Substitutions in an antibody Fv directed at a Bacillaceae monooxygenase

Target, antibiotic biosynthesis monooxygenase from Bacillaceae: MKPITINAIMTAKPGMEDNLFQEMQKMVAPSRAEKGCEEYTLHQSVEQEGVFVFYETWQDEEALKEHVATKHYQNYRRKIESLVEKREVYRLTKV

Starting Fv, with heavy (H:) and light (L:) chains each numbered sequentially: VH: QVQLVQSGAEVKKPGASVKVSCKAFGYNFDDYFYHWVRQAPGQGLEWVGWIYPIINLTNYAQKFQGRVTMTRDTSISTAYMELSRLRSDDTAVYYCARVSISYFNPLVLPYWGQGTMVTVSS VL: DIQMTQSPSSVSASVGDRVTIACRASQSIGNDLNWYQQRPGKAPQLLIYAASNLVSGVPSRFSGSGSGTDFTLTINSLQPEDFATYYCQQAYGTSATFGGGTKLEIK

In silico complex, binder last:
Amino acid sequence: MKPITINAIMTAKPGMEDNLFQEMQKMVAPSRAEKGCEEYTLHQSVEQEGVFVFYETWQDEEALKEHVATKHYQNYRRKIESLVEKREVYRLTKV
Amino acid sequence: QVQLVQSGAEVKKPGASVKVSCKAFGYNFDDYFYHWVRQAPGQGLEWVGWIYPIINLTNYAQKFQGRVTMTRDTSISTAYMELSRLRSDDTAVYYCARVSISYFNPLVLPYWGQGTMVTVSS
Amino acid sequence: DIQMTQSPSSVSASVGDRVTIACRASQSIGNDLNWYQQRPGKAPQLLIYAASNLVSGVPSRFSGSGSGTDFTLTINSLQPEDFATYYCQQAYGTSATFGGGTKLEIK
């Protein structure tokens, strides 16, 4: 079982910065409550307003499969659809 | 309108591999789940698995674990399913389907490709 | 794996009839049950999702009901275009399973 690190980088549409932040913030507690979640942390860019990052660590691929099938993930994806200008997601391995 | 277009029919010998493509139309290719479902002649539907392209995450039915590989090429909005060590009972129409998690549970299959016939014969 | 048992395997009926098709899951799946129609030579089409939600554009003569392990698709007043094969499919968790199908034939 190999931990999986996700960096999800979200850039808000102009004027949607606070709305995006609030929706991303709602994900933290439910995601941390998932059995296979090892870390789920929200960061804000210090250089660019409206850029936010989830730093996530999942126990294995099964944990990540369960995460993307949760209702809180689906609801989050729906709610941010009109708020996000750019979404970049990286699946990472610790070196 | 047409959402998914699959590659053409294939004829293969036992032991070979086949790779079927599914080209998606529209934007946000990465934000959909892409499923593969097969149907042997005169038989029912059999789910093979899904890929979630944004994080390159796959989930396969246990029957196909070890023989199927699902991949994607985001630059051409295309999902792929490769099935190896083919047997005669792999002869089937292979469908791709996709779902937006903004509107449905990821295991709901609202949009289907036209199907790709794969024939495995000696 | 969650097994889906569909009955009957085939049914003969006339235009105007009411037909009921059953689907049973090997464990509770809540309302995570979908129904598909497949006409000969065509890809399947989604009719109903989450047990009872009719997809936009699907005729109101189709309805779905049930929860837990027992589910039903009902077609009121059959039309000629309804003679097809119908599949249930569980959508619980991370993996899908189809029922064996029910072929609806003209009498």

All structures and binding effects described here were predicted by computation rather than measured.

Trial 1. H:P106L, in CDR-H3, improved predicted binding. H:Pro106 had only grazed target Val68 and Ala69, whereas leucine packed against both, and its longer side chain probably covered this nonpolar helical patch better. Nearby, H:Tyr52 gained a hydrogen bond to target Arg87, while H:Asp31 lost its salt bridge to target Arg77. The substitution was carried forward.

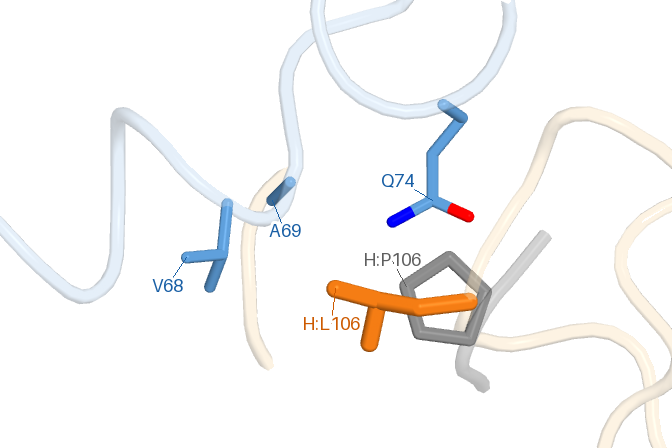
H:P106L beside target Val68, Ala69 and Gln74, with the old side chain gray, the new one orange and target residues blue. Each close-up shows one of several predicted models, with close polar atoms joined by dashes; the text counts only contacts that most of the models share.

Trial 2. Together, L:D32Y in CDR-L1 and L:T94D in CDR-L3 greatly reduced predicted binding. L:Asp32 had formed a salt bridge with target Lys71, and L:Thr94 had rested against target Lys65 and Glu66. The variant could not be placed reliably on the target and was discarded. Losing the charge opposite Lys71, or adding an acid near Glu66, could have been responsible.

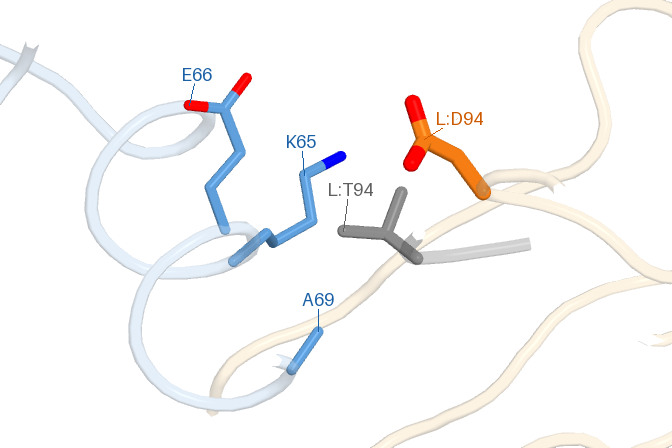
L:T94D with target Lys65, Glu66 and Ala69.

Trial 3. The variant combining H:I55M, in CDR-H2, with L:D32W was expected to be a much weaker binder. H:Ile55 had packed against target Leu64 and Val89, and L:Asp32 had paired with target Lys71, but neither replacement held a consistent contact. A branched hydrophobic side chain and a charge were removed together, so their separate costs were unknown. Neither substitution was kept.

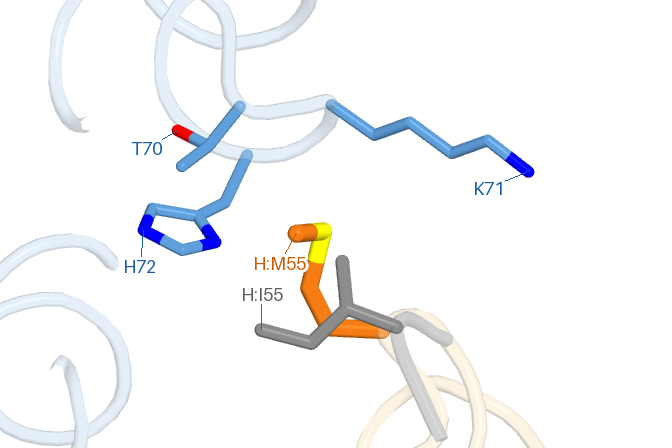
H:I55M with target Thr70, Lys71 and His72, the old binder superimposed on the new pose.

Trial 4. H:P53S, in CDR-H2, left predicted binding essentially unchanged. Neither proline nor serine engaged the target consistently. Surrounding contacts shifted in ways that may have balanced out: H:Asp31 recovered its salt bridge to target Arg77, for example, while H:Tyr52 lost its hydrogen bond to target Arg87. Proline was retained.

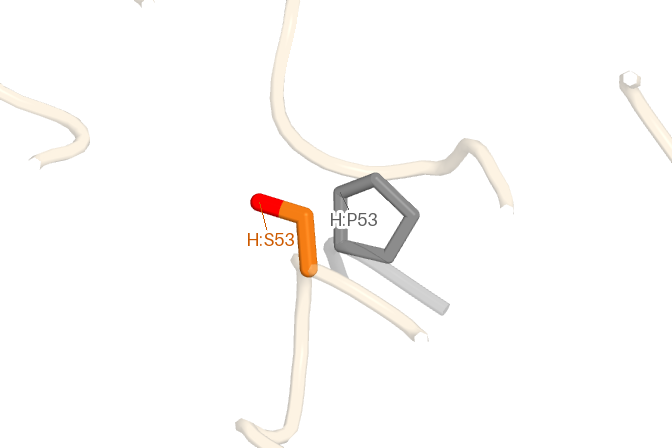
H:P53S, with no target residue near enough to be drawn.

Trial 5. With L:D32Q alone, predicted binding was greatly reduced. The neutral amide could not reproduce the salt bridge from L:Asp32 to target Lys71, and no dependable binding pose emerged. This suggested that the aspartate itself mattered, and that its loss could also account for much of the decline with tyrosine or tryptophan there. Aspartate stayed.

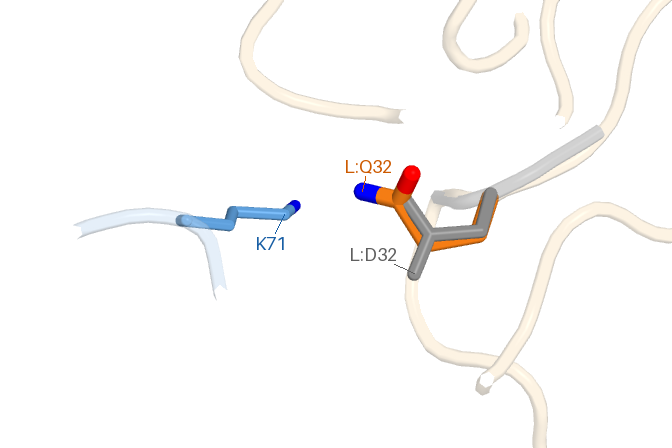
L:D32Q near target Lys71, the variant superimposed on the earlier design's pose.

Trial 6. H:S102A and H:N105D, both in CDR-H3, greatly improved predicted binding. H:Ser102 had only brushed target Arg78, and H:Asn105 target Gln74. Now the alanine packed against target Glu81, while the aspartate formed salt bridges with target Lys71 and Arg78 and lay against Gln74. The backbones of H:Phe104 and H:Leu106 also gained hydrogen bonds to target Arg78 and Gln74, respectively. The loop apparently fitted this largely basic stretch better, although neither substitution could be credited alone. Both entered the best design so far.

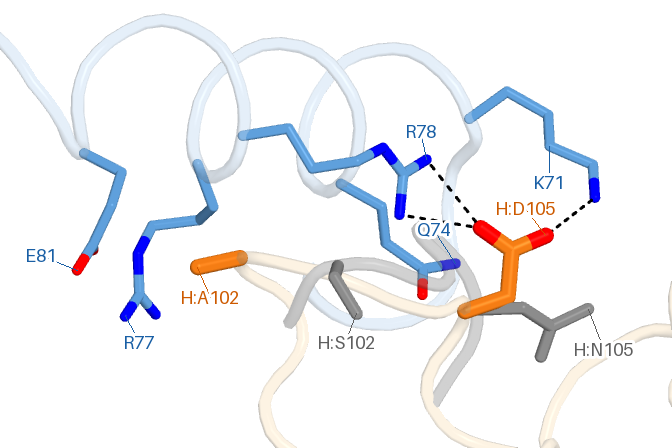
H:S102A and H:N105D with target Lys71, Gln74, Arg77, Arg78 and Glu81, the old binder superimposed on the new pose.

Trial 7. Pairing H:L57V in CDR-H2 with H:Y103N in CDR-H3 reduced predicted binding. H:Leu57 had spanned target Glu61, Leu64 and Lys65, but the shorter valine missed Glu61. Position H:103 made only glancing contact with either side chain. Among other shifts, H:Leu106 lost its packing against target Val68 while H:Tyr52 regained its own. Shorter reach at H:57 was a plausible cause, though it was not isolated, and the pair was dropped.

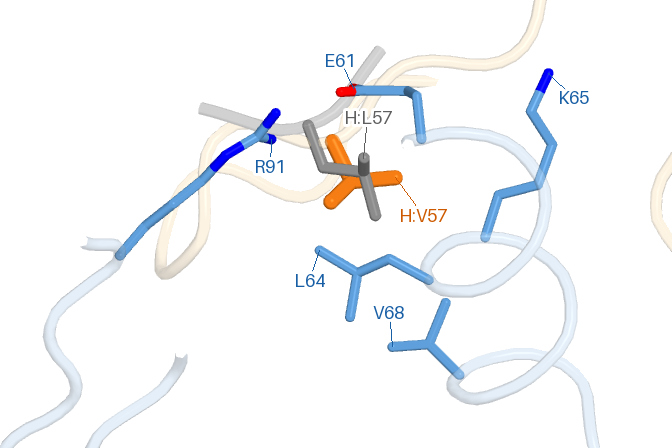
H:L57V among target Glu61, Leu64, Lys65, Val68 and Arg91.

Trial 8. H:F104G, in CDR-H3, gave a design expected to be a stronger binder. H:Phe104 had hydrogen bonded to target Arg78 through its backbone, whereas glycine merely skimmed target Gln74. H:Ile101 traded packing against target Tyr73 for Arg78, H:Tyr52 returned to target Val68, and H:Ala102 lost its packing against target Glu81. These contacts did not clearly explain the gain, although replacing a bulky ring with flexible glycine may have let the loop settle more easily. Glycine was carried forward.

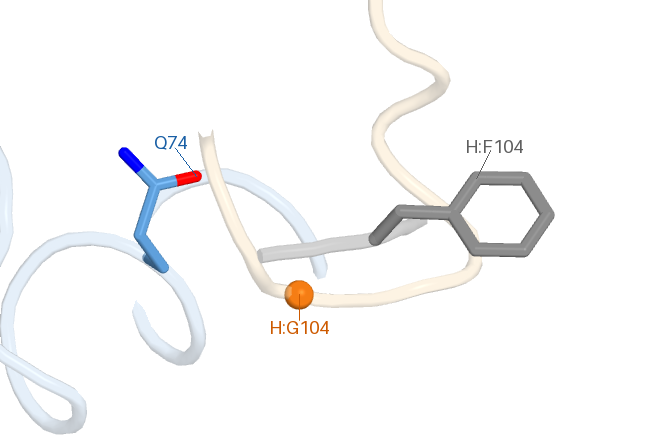
H:F104G near target Gln74, the old binder superimposed on the new pose.

Trial 9. Predicted binding was about the same after H:V99N, in CDR-H3. Valine had made no lasting target contact, and asparagine only just reached target Gln74. A polar group so marginally placed seemed to add little, and valine remained.

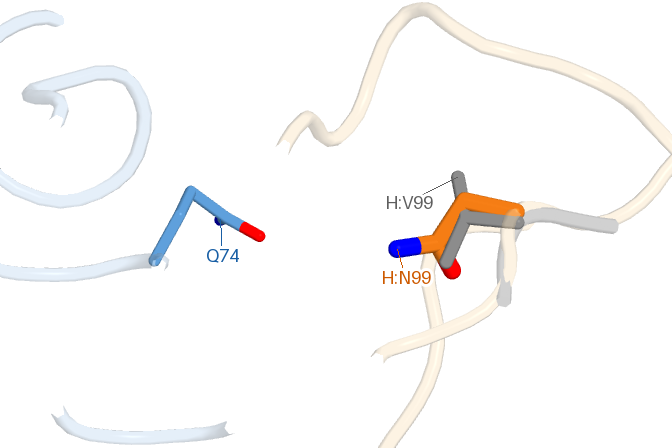
H:V99N beside target Gln74.

Trial 10. H:D30T, in CDR-H1, made no clear difference to predicted binding. Neither residue contacted the target steadily, which suggested that this charge was dispensable. The backbone hydrogen bond from H:Asn56 to target Arg91 disappeared without evident cost. The substitution was not adopted.

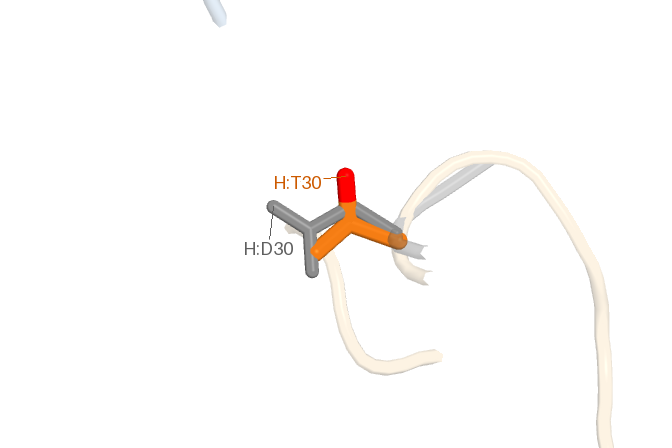
H:D30T, with no target residue close enough to show.

Trial 11. Combining H:D30T with H:D105N left predicted binding largely unchanged. Position H:30 again had no consistent contact, while restoring H:Asn105 exchanged the salt bridge to target Lys71 for a faint touch on target Gln74. Since H:D30T alone had been neutral, the charge at H:105 appeared unnecessary in the loop containing H:Gly104, a caution against attributing the gain in trial 6 to salt bridges alone. The best design so far kept both aspartates.

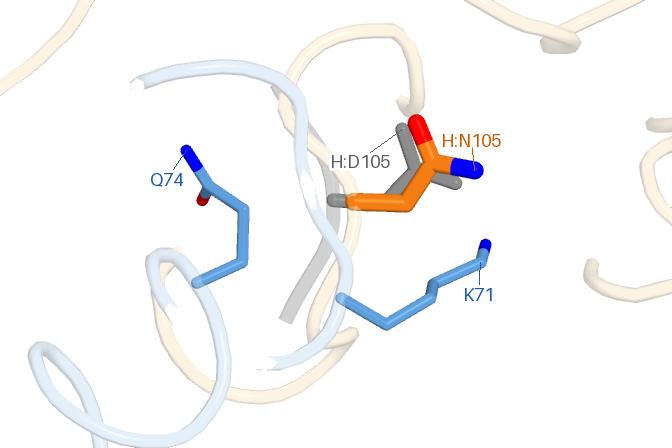
H:D105N with target Lys71 and Gln74.

Trial 12. With L:N31D, in CDR-L1, predicted binding was effectively unchanged. Although adjacent to L:Asp32, neither the amide nor the acid held a target contact. Negative charge in this loop seemed useful only where it reached a partner, and asparagine was kept.

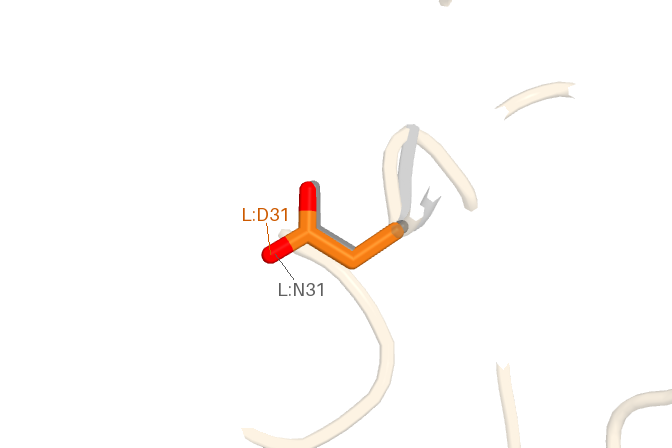
L:N31D, with no target residue within drawing distance.

Trial 13. The CDR-H1 variant H:D31Y was expected to bind about as well as the best design so far. Aspartate had formed salt bridges with target Arg77 and Arg87. Tyrosine instead packed against Arg87, hydrogen bonded to that residue's backbone, and used its own backbone to bond to Arg77. The new interactions may have compensated for the lost ion pairs, but the substitution was not carried forward.

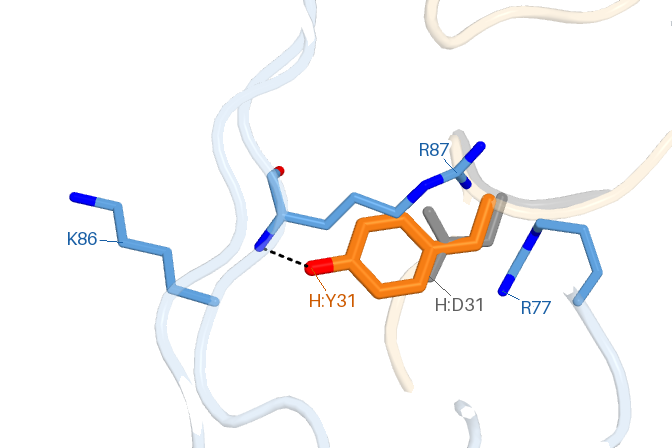
H:D31Y beside target Arg77, Lys86 and Arg87.

Trial 14. H:Y52S and H:L57D, both in CDR-H2, sharply reduced predicted binding. H:Tyr52 had packed against target Val68 and Tyr73 and hydrogen bonded to Tyr73 and Arg87, while H:Leu57 had covered target Glu61, Leu64 and Lys65. The variant yielded no trustworthy pose and was set aside. Serine was probably too small to replace the ring, and aspartate probably ill suited to lie beside Leu64 and Glu61, but the effects were not separated.

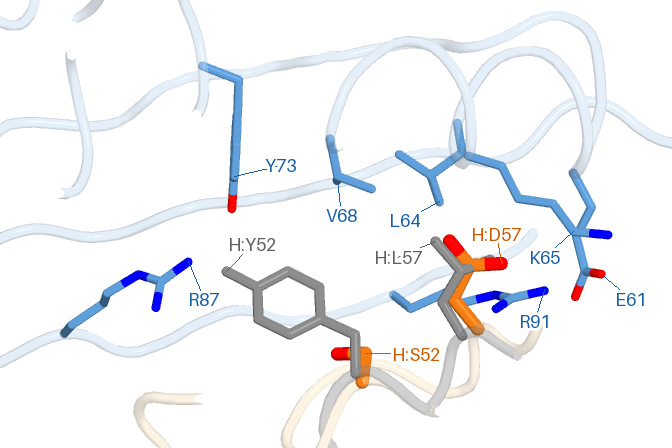
H:Y52S and H:L57D with target Glu61, Leu64, Lys65, Val68, Tyr73, Arg87 and Arg91, the variant superimposed on the earlier design's pose.

Trial 15. H:F33V, in CDR-H1, was expected to give a weaker binder. The phenylalanine ring had rested on target Val68, whereas valine made no stable contact. Hydrophobic character was apparently insufficient without the length to reach the helix, and phenylalanine stayed.

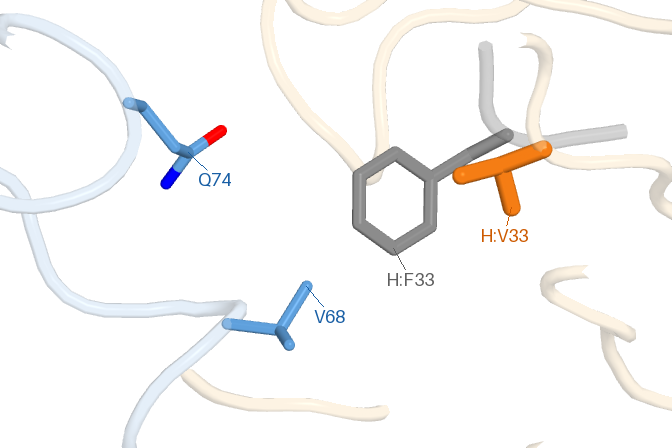
H:F33V with target Val68 and Gln74.

Trial 16. The CDR-H3 pair H:G104F and H:L106F greatly reduced predicted binding. The restored H:Phe104 only grazed target Arg78, much as glycine had grazed Gln74. H:Phe106 kept leucine's contact with target Ala69 and gained a backbone hydrogen bond to Gln74, but lost Val68, and H:Ile101 no longer packed against target Arg78. Reversing trial 8 probably contributed, and a flat ring at H:106 may have fitted less well than leucine. Neither substitution was retained.

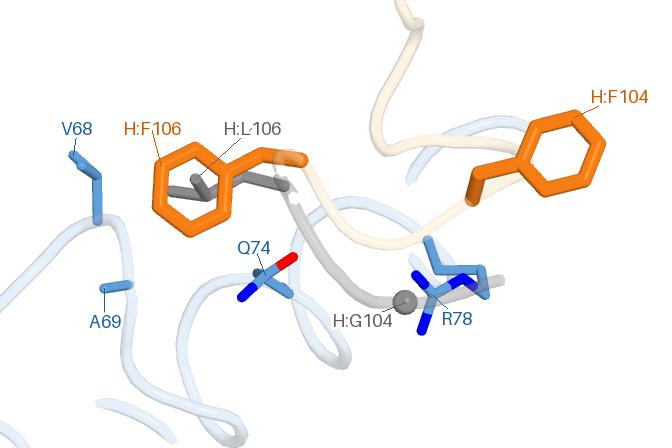
H:G104F and H:L106F with target Val68, Ala69, Gln74 and Arg78.

Trial 17. With H:I55S and H:D105K, the Fv was expected to be a far weaker binder. H:Ile55 had packed against target Leu64, Val89 and Arg91, but the Fv now adopted a different pose, with serine hydrogen bonded to target His72. H:Lys105 had no steady contact in place of the salt bridge to target Lys71. Because asparagine had been tolerated at H:105, lost hydrophobic packing or repulsion between the lysines seemed likelier causes than the missing bridge. The pair was discarded.

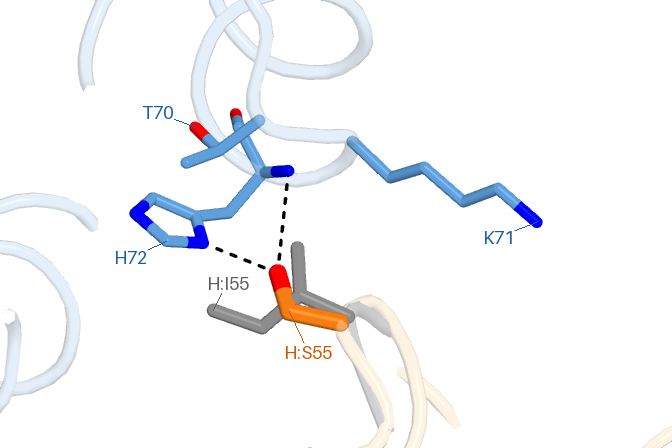
H:I55S with target Thr70, Lys71 and His72, the old binder superimposed on the new pose.

The best design overall came from trial 8 and carried H:S102A, H:F104G, H:N105D and H:P106L. Its interface was modelled with confidence, and it was expected to be a much stronger binder than the starting Fv.

Final Fv: VH: QVQLVQSGAEVKKPGASVKVSCKAFGYNFDDYFYHWVRQAPGQGLEWVGWIYPIINLTNYAQKFQGRVTMTRDTSISTAYMELSRLRSDDTAVYYCARVSIAYGDLLVLPYWGQGTMVTVSS VL: DIQMTQSPSSVSASVGDRVTIACRASQSIGNDLNWYQQRPGKAPQLLIYAASNLVSGVPSRFSGSGSGTDFTLTINSLQPEDFATYYCQQAYGTSATFGGGTKLEIK

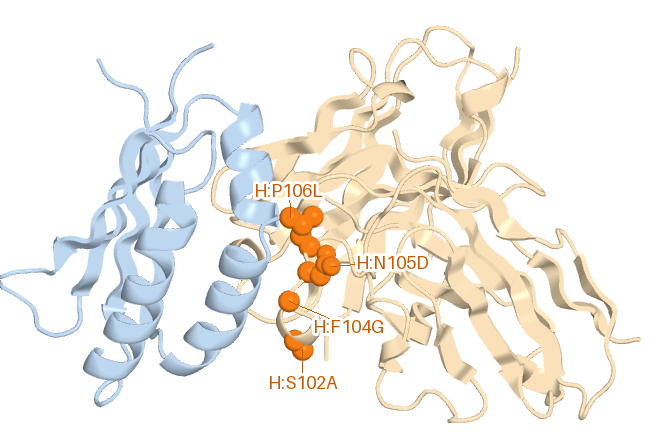
The whole final complex, with the target pale blue, the binder pale orange and side chains that differ from the start as orange spheres.

Against this target, the predictions favored hydrophobic coverage of its Leu64, Val68, Ala69 and Val89, supplied by aromatic rings at H:33 and H:52 and large aliphatic side chains at H:54, H:55, H:57 and H:106. Single substitutions directly supported H:Phe33 and H:Leu106, while the others rested on contacts or paired substitutions. Among charges, the clearest preference was for L:Asp32 opposite target Lys71, whereas H:Asp31 could give way to tyrosine and H:Asp105 to asparagine. In CDR-H3, the favored loop placed H:Ile101 against target Arg77, Arg78 and Glu81, with glycine at H:104 and the jointly introduced H:Ala102 and H:Asp105.

The predictions argued against removing the acid at L:32 or shrinking H:Phe33. With less certainty about each individual cause, they also disfavored small or polar replacements at H:52, H:55 and H:57, bulky rings at H:104 and H:106, and positive charge at H:105. Substitutions at H:30, H:53, H:99 and L:31, which scarcely reached the target, offered no predicted gain.